A minibinder for a helical face of a bacterial GTP-binding protein

A protein surface that mixes charged and nonpolar side chains poses a double problem. A partner has to cover the nonpolar groups, yet every charge it shields from water along the way needs compensation. The site studied here, on a bacterial GTP-binding protein, was a largely helical surface of this kind, with acidic, basic, aromatic and aliphatic residues close together.

The target, possibly a single domain of the protein, had the sequence: MNVEHHDLAHEFPEHREKIHSLKLGNAHFAKLFDAYHLVTKDVERLEGENVPVSDEVLEIQKKERIQLKDQLYAILIA

The starting binder, a miniprotein of 73 residues, had the sequence: SLLSKKELKEAFDKLLEENAEDEDDAEDEKEIVQEALDKGNIPKAREYYEKSIAYYRRERRRKRAEKAAAANQ

Computed backbone of the complex, before any changes:
Amino acid sequence: MNVEHHDLAHEFPEHREKIHSLKLGNAHFAKLFDAYHLVTKDVERLEGENVPVSDEVLEIQKKERIQLKDQLYAILIA
Amino acid sequence: SLLSKKELKEAFDKLLEENAEDEDDAEDEKEIVQEALDKGNIPKAREYYEKSIAYYRRERRRKRAEKAAAANQ
């Protein structure tokens, strides 16, 4: 039942096809896309049960995720 | 000869199975290709498949270069 997905295509469903087209055709976007997915998976892991991580460490990762998302979005609307 | 609709879908799915690192991304890309095929747009699906091959070749090359650079630090 968890529908809180932070993958880029889920957050911007109106851009789903463009996101994947940019991934396939733009090396800079592809690098940021990969970084975004990696940090997203890390945040999901750190928020998982029995992961002993401080709130400060988790917030650092969440800020990185937001920064990557903002960069990706700027390319999407350019 | 050109791949049929079914052969193209099968080839694309196999390409993703062998190369994709994220299952959610792979599922999205399968849906994009299936949607093109459902609309009868075989050329779009073929172009997407060909671009995906090039993408994974480029990604393999990029990751190899990054690994080599890190090893020299």
């Amino acid at each position: 039942m968890n529908v809180e997905h932070h993958d880029l295509a889920h957050e911007f469903p109106e851009h789903r096809e463009k996101i994947h087209s940019l991934k396939l055709g733009n090396a800079h976007f592809a690098k940021l896309f990969d970084a975004y997915h990696l940090v997203t998976k890390d945040v999901e892991r750190l928020e998982g049960e029995n992961v002993p991580v401080s709130d400060e460490v988790l917030e650092i990762q969440k800020k990185e995720r937001i920064q990557l998302k903002d960069q990706l979005y700027a390319i999407l609307i350019a | 000869s050109l791949l049929s609709k079914k052969e193209l879908k099968e080839a694309f799915d196999k390409l993703l199975e062998e190369n994709a690192e994220d299952e959610d991304d792979a599922e999205d890309e399968k849906e994009i290709v299936q949607e093109a095929l459902d609309k009868g747009n075989i050329p779009k699906a073929r172009e997407y498949y060909e671009k995906s091959i090039a993408y994974y070749r480029r990604e393999r090359r990029r990751k190899r270069a990054e690994k080599a650079a890190a090893a020299n630090q």

All structures and effects on binding described here were computed, and none was measured in a laboratory. Each design was made from the best one so far, called the reference, and compared with it. In the starting model, the binder met the target through its second and third helices and the loop preceding the second.

The first design, D22->S, had no appreciable effect on predicted binding. The aspartate in the binder's loop had rested against target H37, which the shorter serine only grazed. That contact appeared to be worth little, and the starting sequence remained the reference.

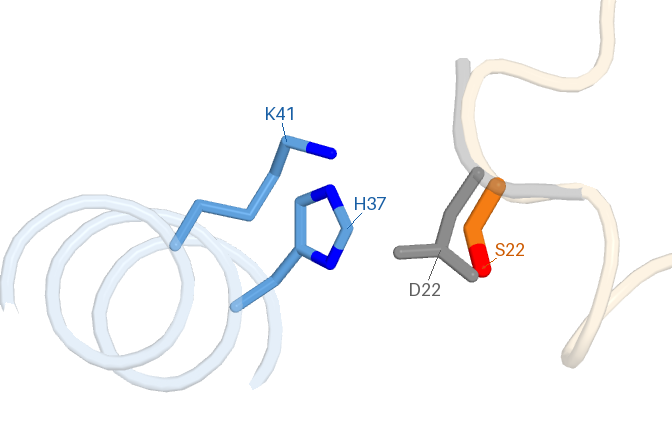
D22->S near target H37 and K41, with the old side chain in gray, the new one in orange and target residues in blue. In every panel, a dashed line is a polar contact in that particular model; the text goes by what most predictions agree on, which may be fewer bonds.

According to the prediction, the S52->A variant bound better than the reference. Serine in the third helix had scarcely reached target L24, whereas alanine packed against it. A methyl group suits a leucine neighbor better than a hydroxyl does and also favors a helix, so either property may have helped. Nearby, binder E29 gained contact with target L24, and binder Y48 with target H20 and the backbone of E17. Binder E21 and D28 no longer lay close to target acids, while D22 lost its packing on target H37. This design became the reference.

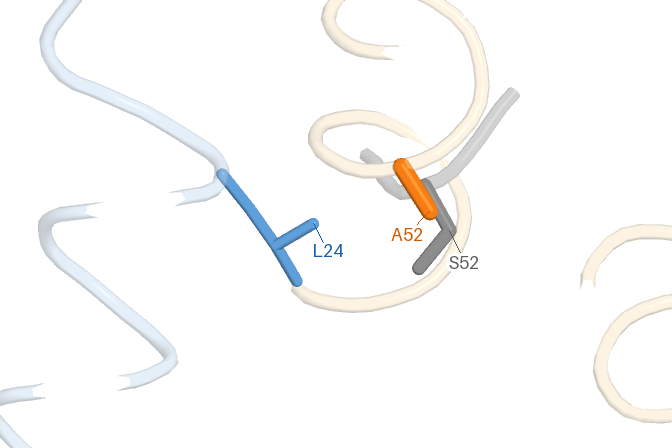
S52->A beside target L24.

The double mutation D28->L/K44->E was a large predicted setback. In the second helix, D28 had formed a salt bridge with target R16 and a hydrogen bond to target H20, while K44 in the third had paired with target E17. The variant could not be placed reliably on the target. Leucine cannot make those polar bonds, and glutamate would face a like charge, but the two effects could not be separated. Neither mutation was kept.

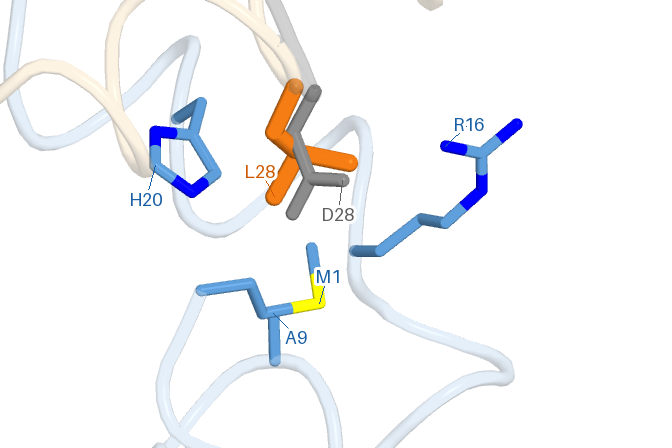
D28->L with target M1, A9, R16 and H20.

Under I32->E, predicted binding was far worse, and the mutation was discarded. The isoleucine, in the second helix, had lain against target E17 and H20, and no well-defined complex emerged with glutamate there. The likely cost was the exchange of nonpolar packing for a carboxylate next to a target acid.

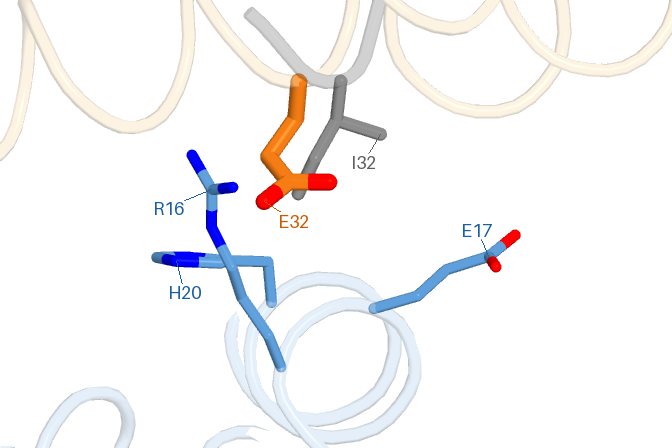
I32->E with target R16, E17 and H20.

The computed effect of E31->A was neutral. Alanine gave up a salt bridge from the second helix to target R16, and binder Y48 lost its packing on target H20. The bridge seemed dispensable, perhaps because exposed ion pairs compete with water. The reference was unchanged.

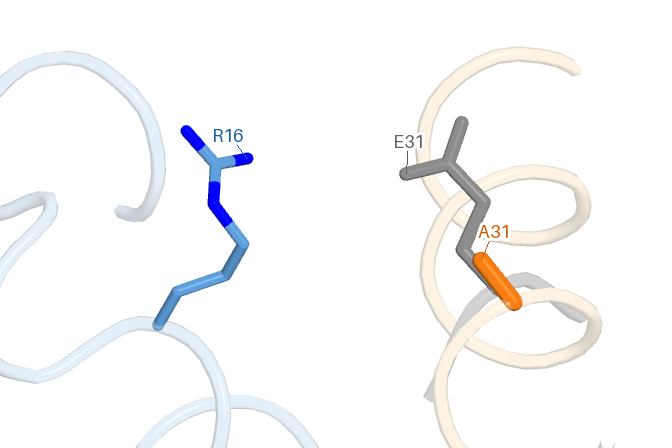
E31->A beside target R16.

The Y48->F/A54->E variant was predicted to bind better than the reference. Both positions lay in the third helix. Tyrosine had hydrogen-bonded to the backbone of target E17 and leaned on target H20, S21 and L24. Phenylalanine kept that packing and traded the hydrogen bond for packing on E17, which suggested that the ring mattered more than its hydroxyl. Position 54 made no lasting target contact before or after, although an indirect contribution could not be excluded. Binder D25 now lay near the like charge of target D7. Both mutations were carried forward.

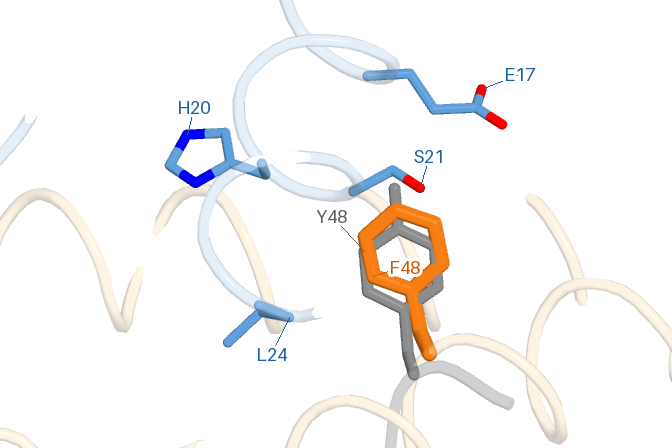
Y48->F with target E17, H20, S21 and L24.

E17->D, in the binder's own first helix, amounted to a neutral change in the prediction. Neither acid had a steady contact with the target, and a new approach of binder D24 to target D7 carried no evident cost. The mutation was not adopted.

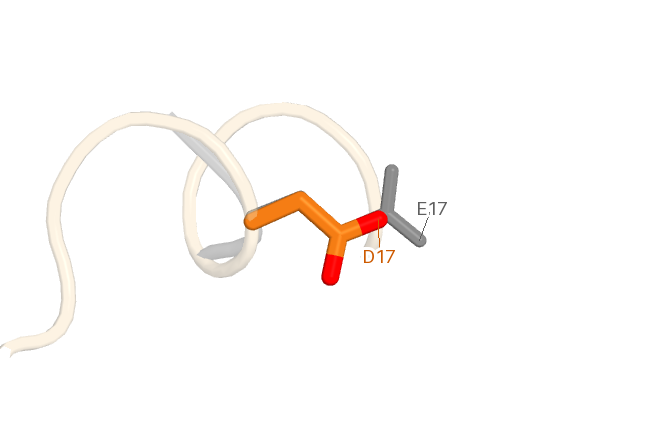
Binder E17->D, with no target residue near enough to be drawn.

With D25->I/Y55->E, modelled binding was much poorer. In the second helix, D25 had touched target H20 and F33 and formed a salt bridge with target K23, while Y55 in the third had covered target K23 and L24. No dependable binding geometry was found for the variant. Replacing an aromatic ring with a charge beside a leucine was a plausible cause, but the isoleucine may also have contributed. The pair was dropped.

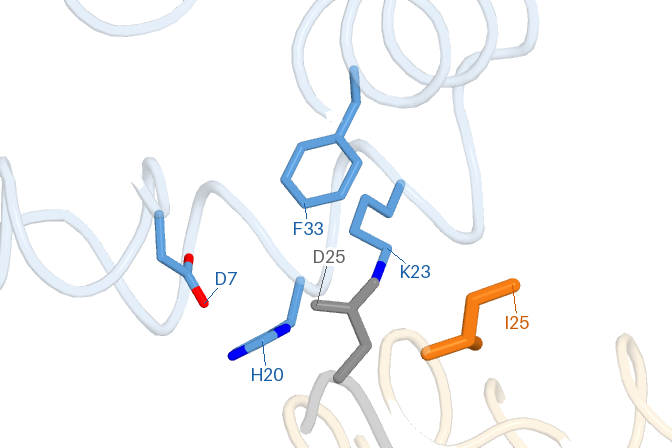
D25->I with target D7, H20, K23 and F33.

The predicted effect of A52->R/R58->F was strongly unfavorable. A52 had sat against target L24, and R58, farther along the third helix, had hydrogen-bonded to that leucine's backbone and touched target A27. The variant's position on the target was uncertain. Arginine may have been too bulky for position 52, and a phenylalanine side chain cannot donate the hydrogen bond, so either could have been responsible. The reference stood.

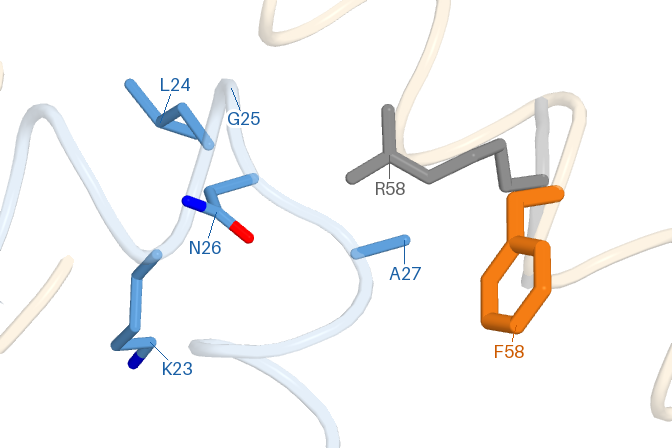
R58->F with target K23, L24, G25, N26 and A27.

When I32->E was made again on the current reference, the variant was predicted to bind far worse. Isoleucine here packed against target R16 as well as E17 and H20, and glutamate again gave no credible complex. The nearby arginine evidently did not make an acid acceptable, and isoleucine stayed.

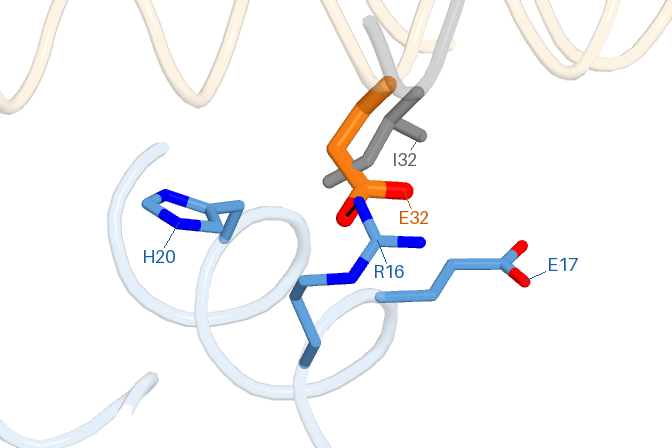
I32->E among target R16, E17 and H20.

D22->Q was a neutral change by computation. Glutamine preserved the hydrogen bond that the loop aspartate now made to target H37 and added packing against it. As with serine earlier, altering this contact made little difference, and aspartate was retained.

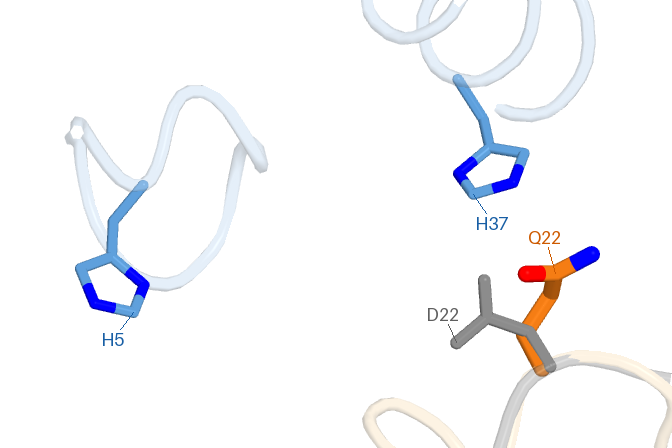
D22->Q near target H5 and H37.

Under D25->S, predicted binding improved. Aspartate had packed on target H20 and F33 and paired with target K23, but it had also been close to target D7. Serine only brushed H20, K23 and F33. Elsewhere, binder D22 regained packing on target H37, and binder Y55 formed a hydrogen bond to target D34. Relief of charge repulsion, together with these adjustments, may have outweighed the lost salt bridge. This design became the reference.

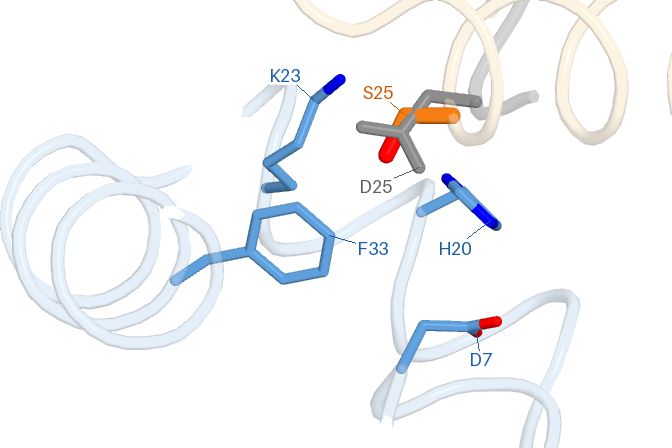
D25->S with target D7, H20, K23 and F33.

E29->K was a severe setback in the prediction and was rejected. From the second helix, glutamate had hydrogen-bonded to target H20, packed against H20 and L24, and formed a salt bridge with target K23. The lysine variant had no settled placement, probably because reversing the charge turned attraction to K23 into repulsion.

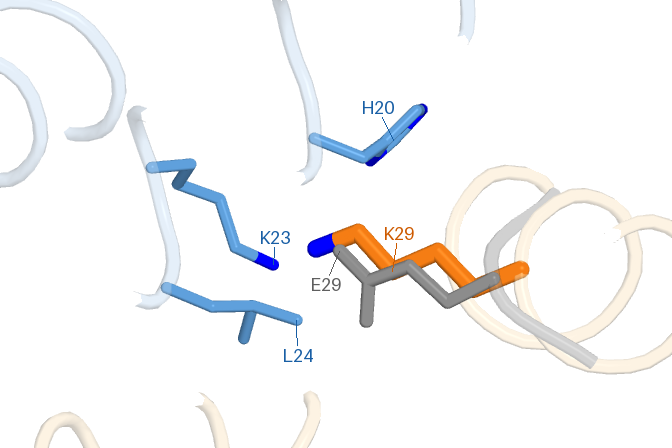
E29->K with target H20, K23 and L24, the variant superimposed on the earlier design's pose.

With R58->H, modelled binding was weaker. Arginine had reached target A27 and the backbone of L24, whereas histidine made no persistent contact, and binder Y55 also lost its packing on target A30. Histidine was presumably too short to supply the hydrogen bond, and arginine was kept.

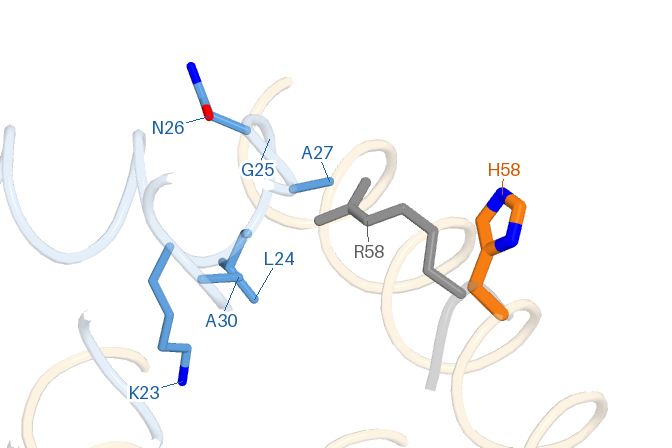
R58->H with target K23, L24, G25, N26, A27 and A30.

The computed effect of A52->Y was highly unfavorable. The close fit of alanine against target L24 gave way to a complex that could not be modelled with any certainty. Taken with the serine and arginine variants, this suggested room for only a small side chain, preferably a nonpolar one. Alanine remained.

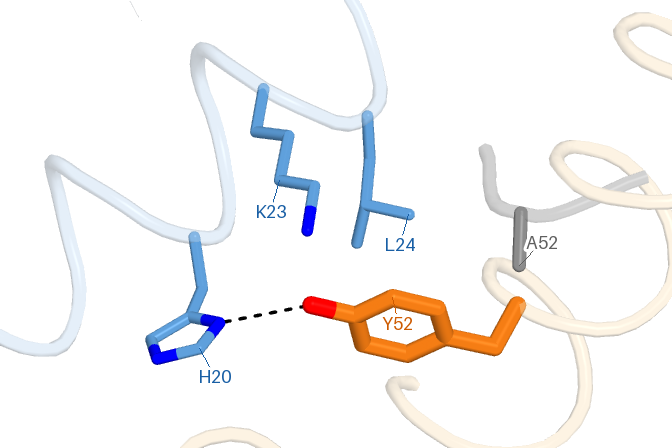
A52->Y with target H20, K23 and L24.

According to the prediction, the E31->V variant bound far worse than the reference, and it was set aside. Glutamate had paired with target R16, and valine yielded no reliable bound arrangement. The lost salt bridge did not explain this, since alanine had been tolerated in an earlier reference. Valine's branched side chain may instead have disturbed the second helix or its fit.

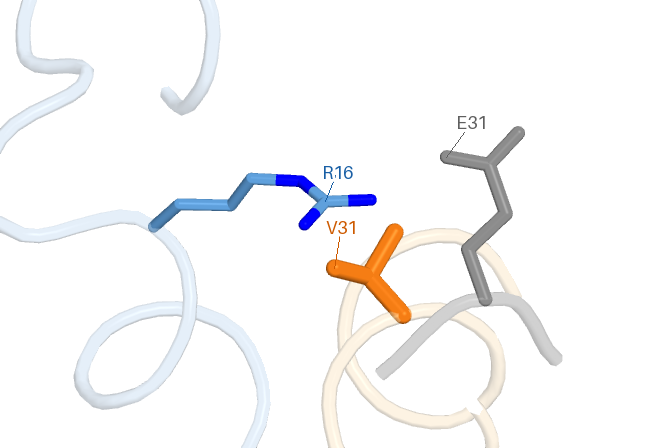
E31->V beside target R16, the variant superimposed on the earlier design's pose.

I32->A was a major predicted setback and was not kept. Isoleucine had spanned target R16, E17 and H20, and with alanine the binder found no clear position. Because no charge was introduced this time, the result implied that the nonpolar bulk itself was needed.

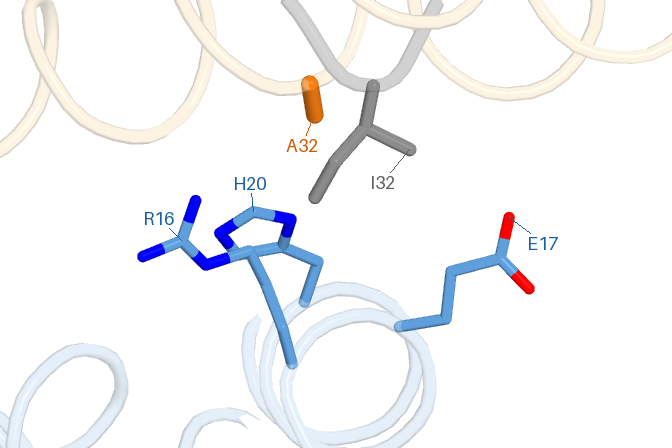
I32->A with target R16, E17 and H20.

The best design overall thus carried D25->S/Y48->F/S52->A/A54->E. It had a well-defined modelled interface and was predicted to bind far better than the starting binder.

Its sequence was: SLLSKKELKEAFDKLLEENAEDEDSAEDEKEIVQEALDKGNIPKAREFYEKAIEYYRRERRRKRAEKAAAANQ

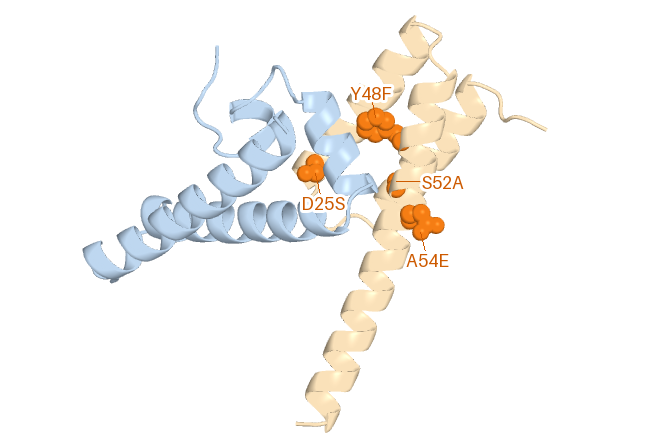
The final complex, with the target in pale blue, the binder in pale orange and side chains that differ from the start as orange spheres.

The predictions favored a binder that surrounded target H20 and L24 with nonpolar groups of suitable size. That meant a substantial aliphatic side chain at binder position 32 and a small alanine at 52, along with aromatic rings at 48 and 55, although those two were changed only in pairs. Around this core, they favored an acid at binder position 29, facing target H20 and K23, and a long hydrogen-bond donor at 58, reaching the backbone of target L24. Binder D28 and K44, opposite target R16 and E17, appeared worth keeping on their joint evidence, and a small neutral serine was preferred to aspartate at 25, near target D7. Binder position 22 was tolerant, and 31 could spare its salt bridge. The changes to avoid, by these predictions, were an acid or a truncation at 32, bulk at 52, a positive charge at 29, a shorter side chain at 58 and valine at 31.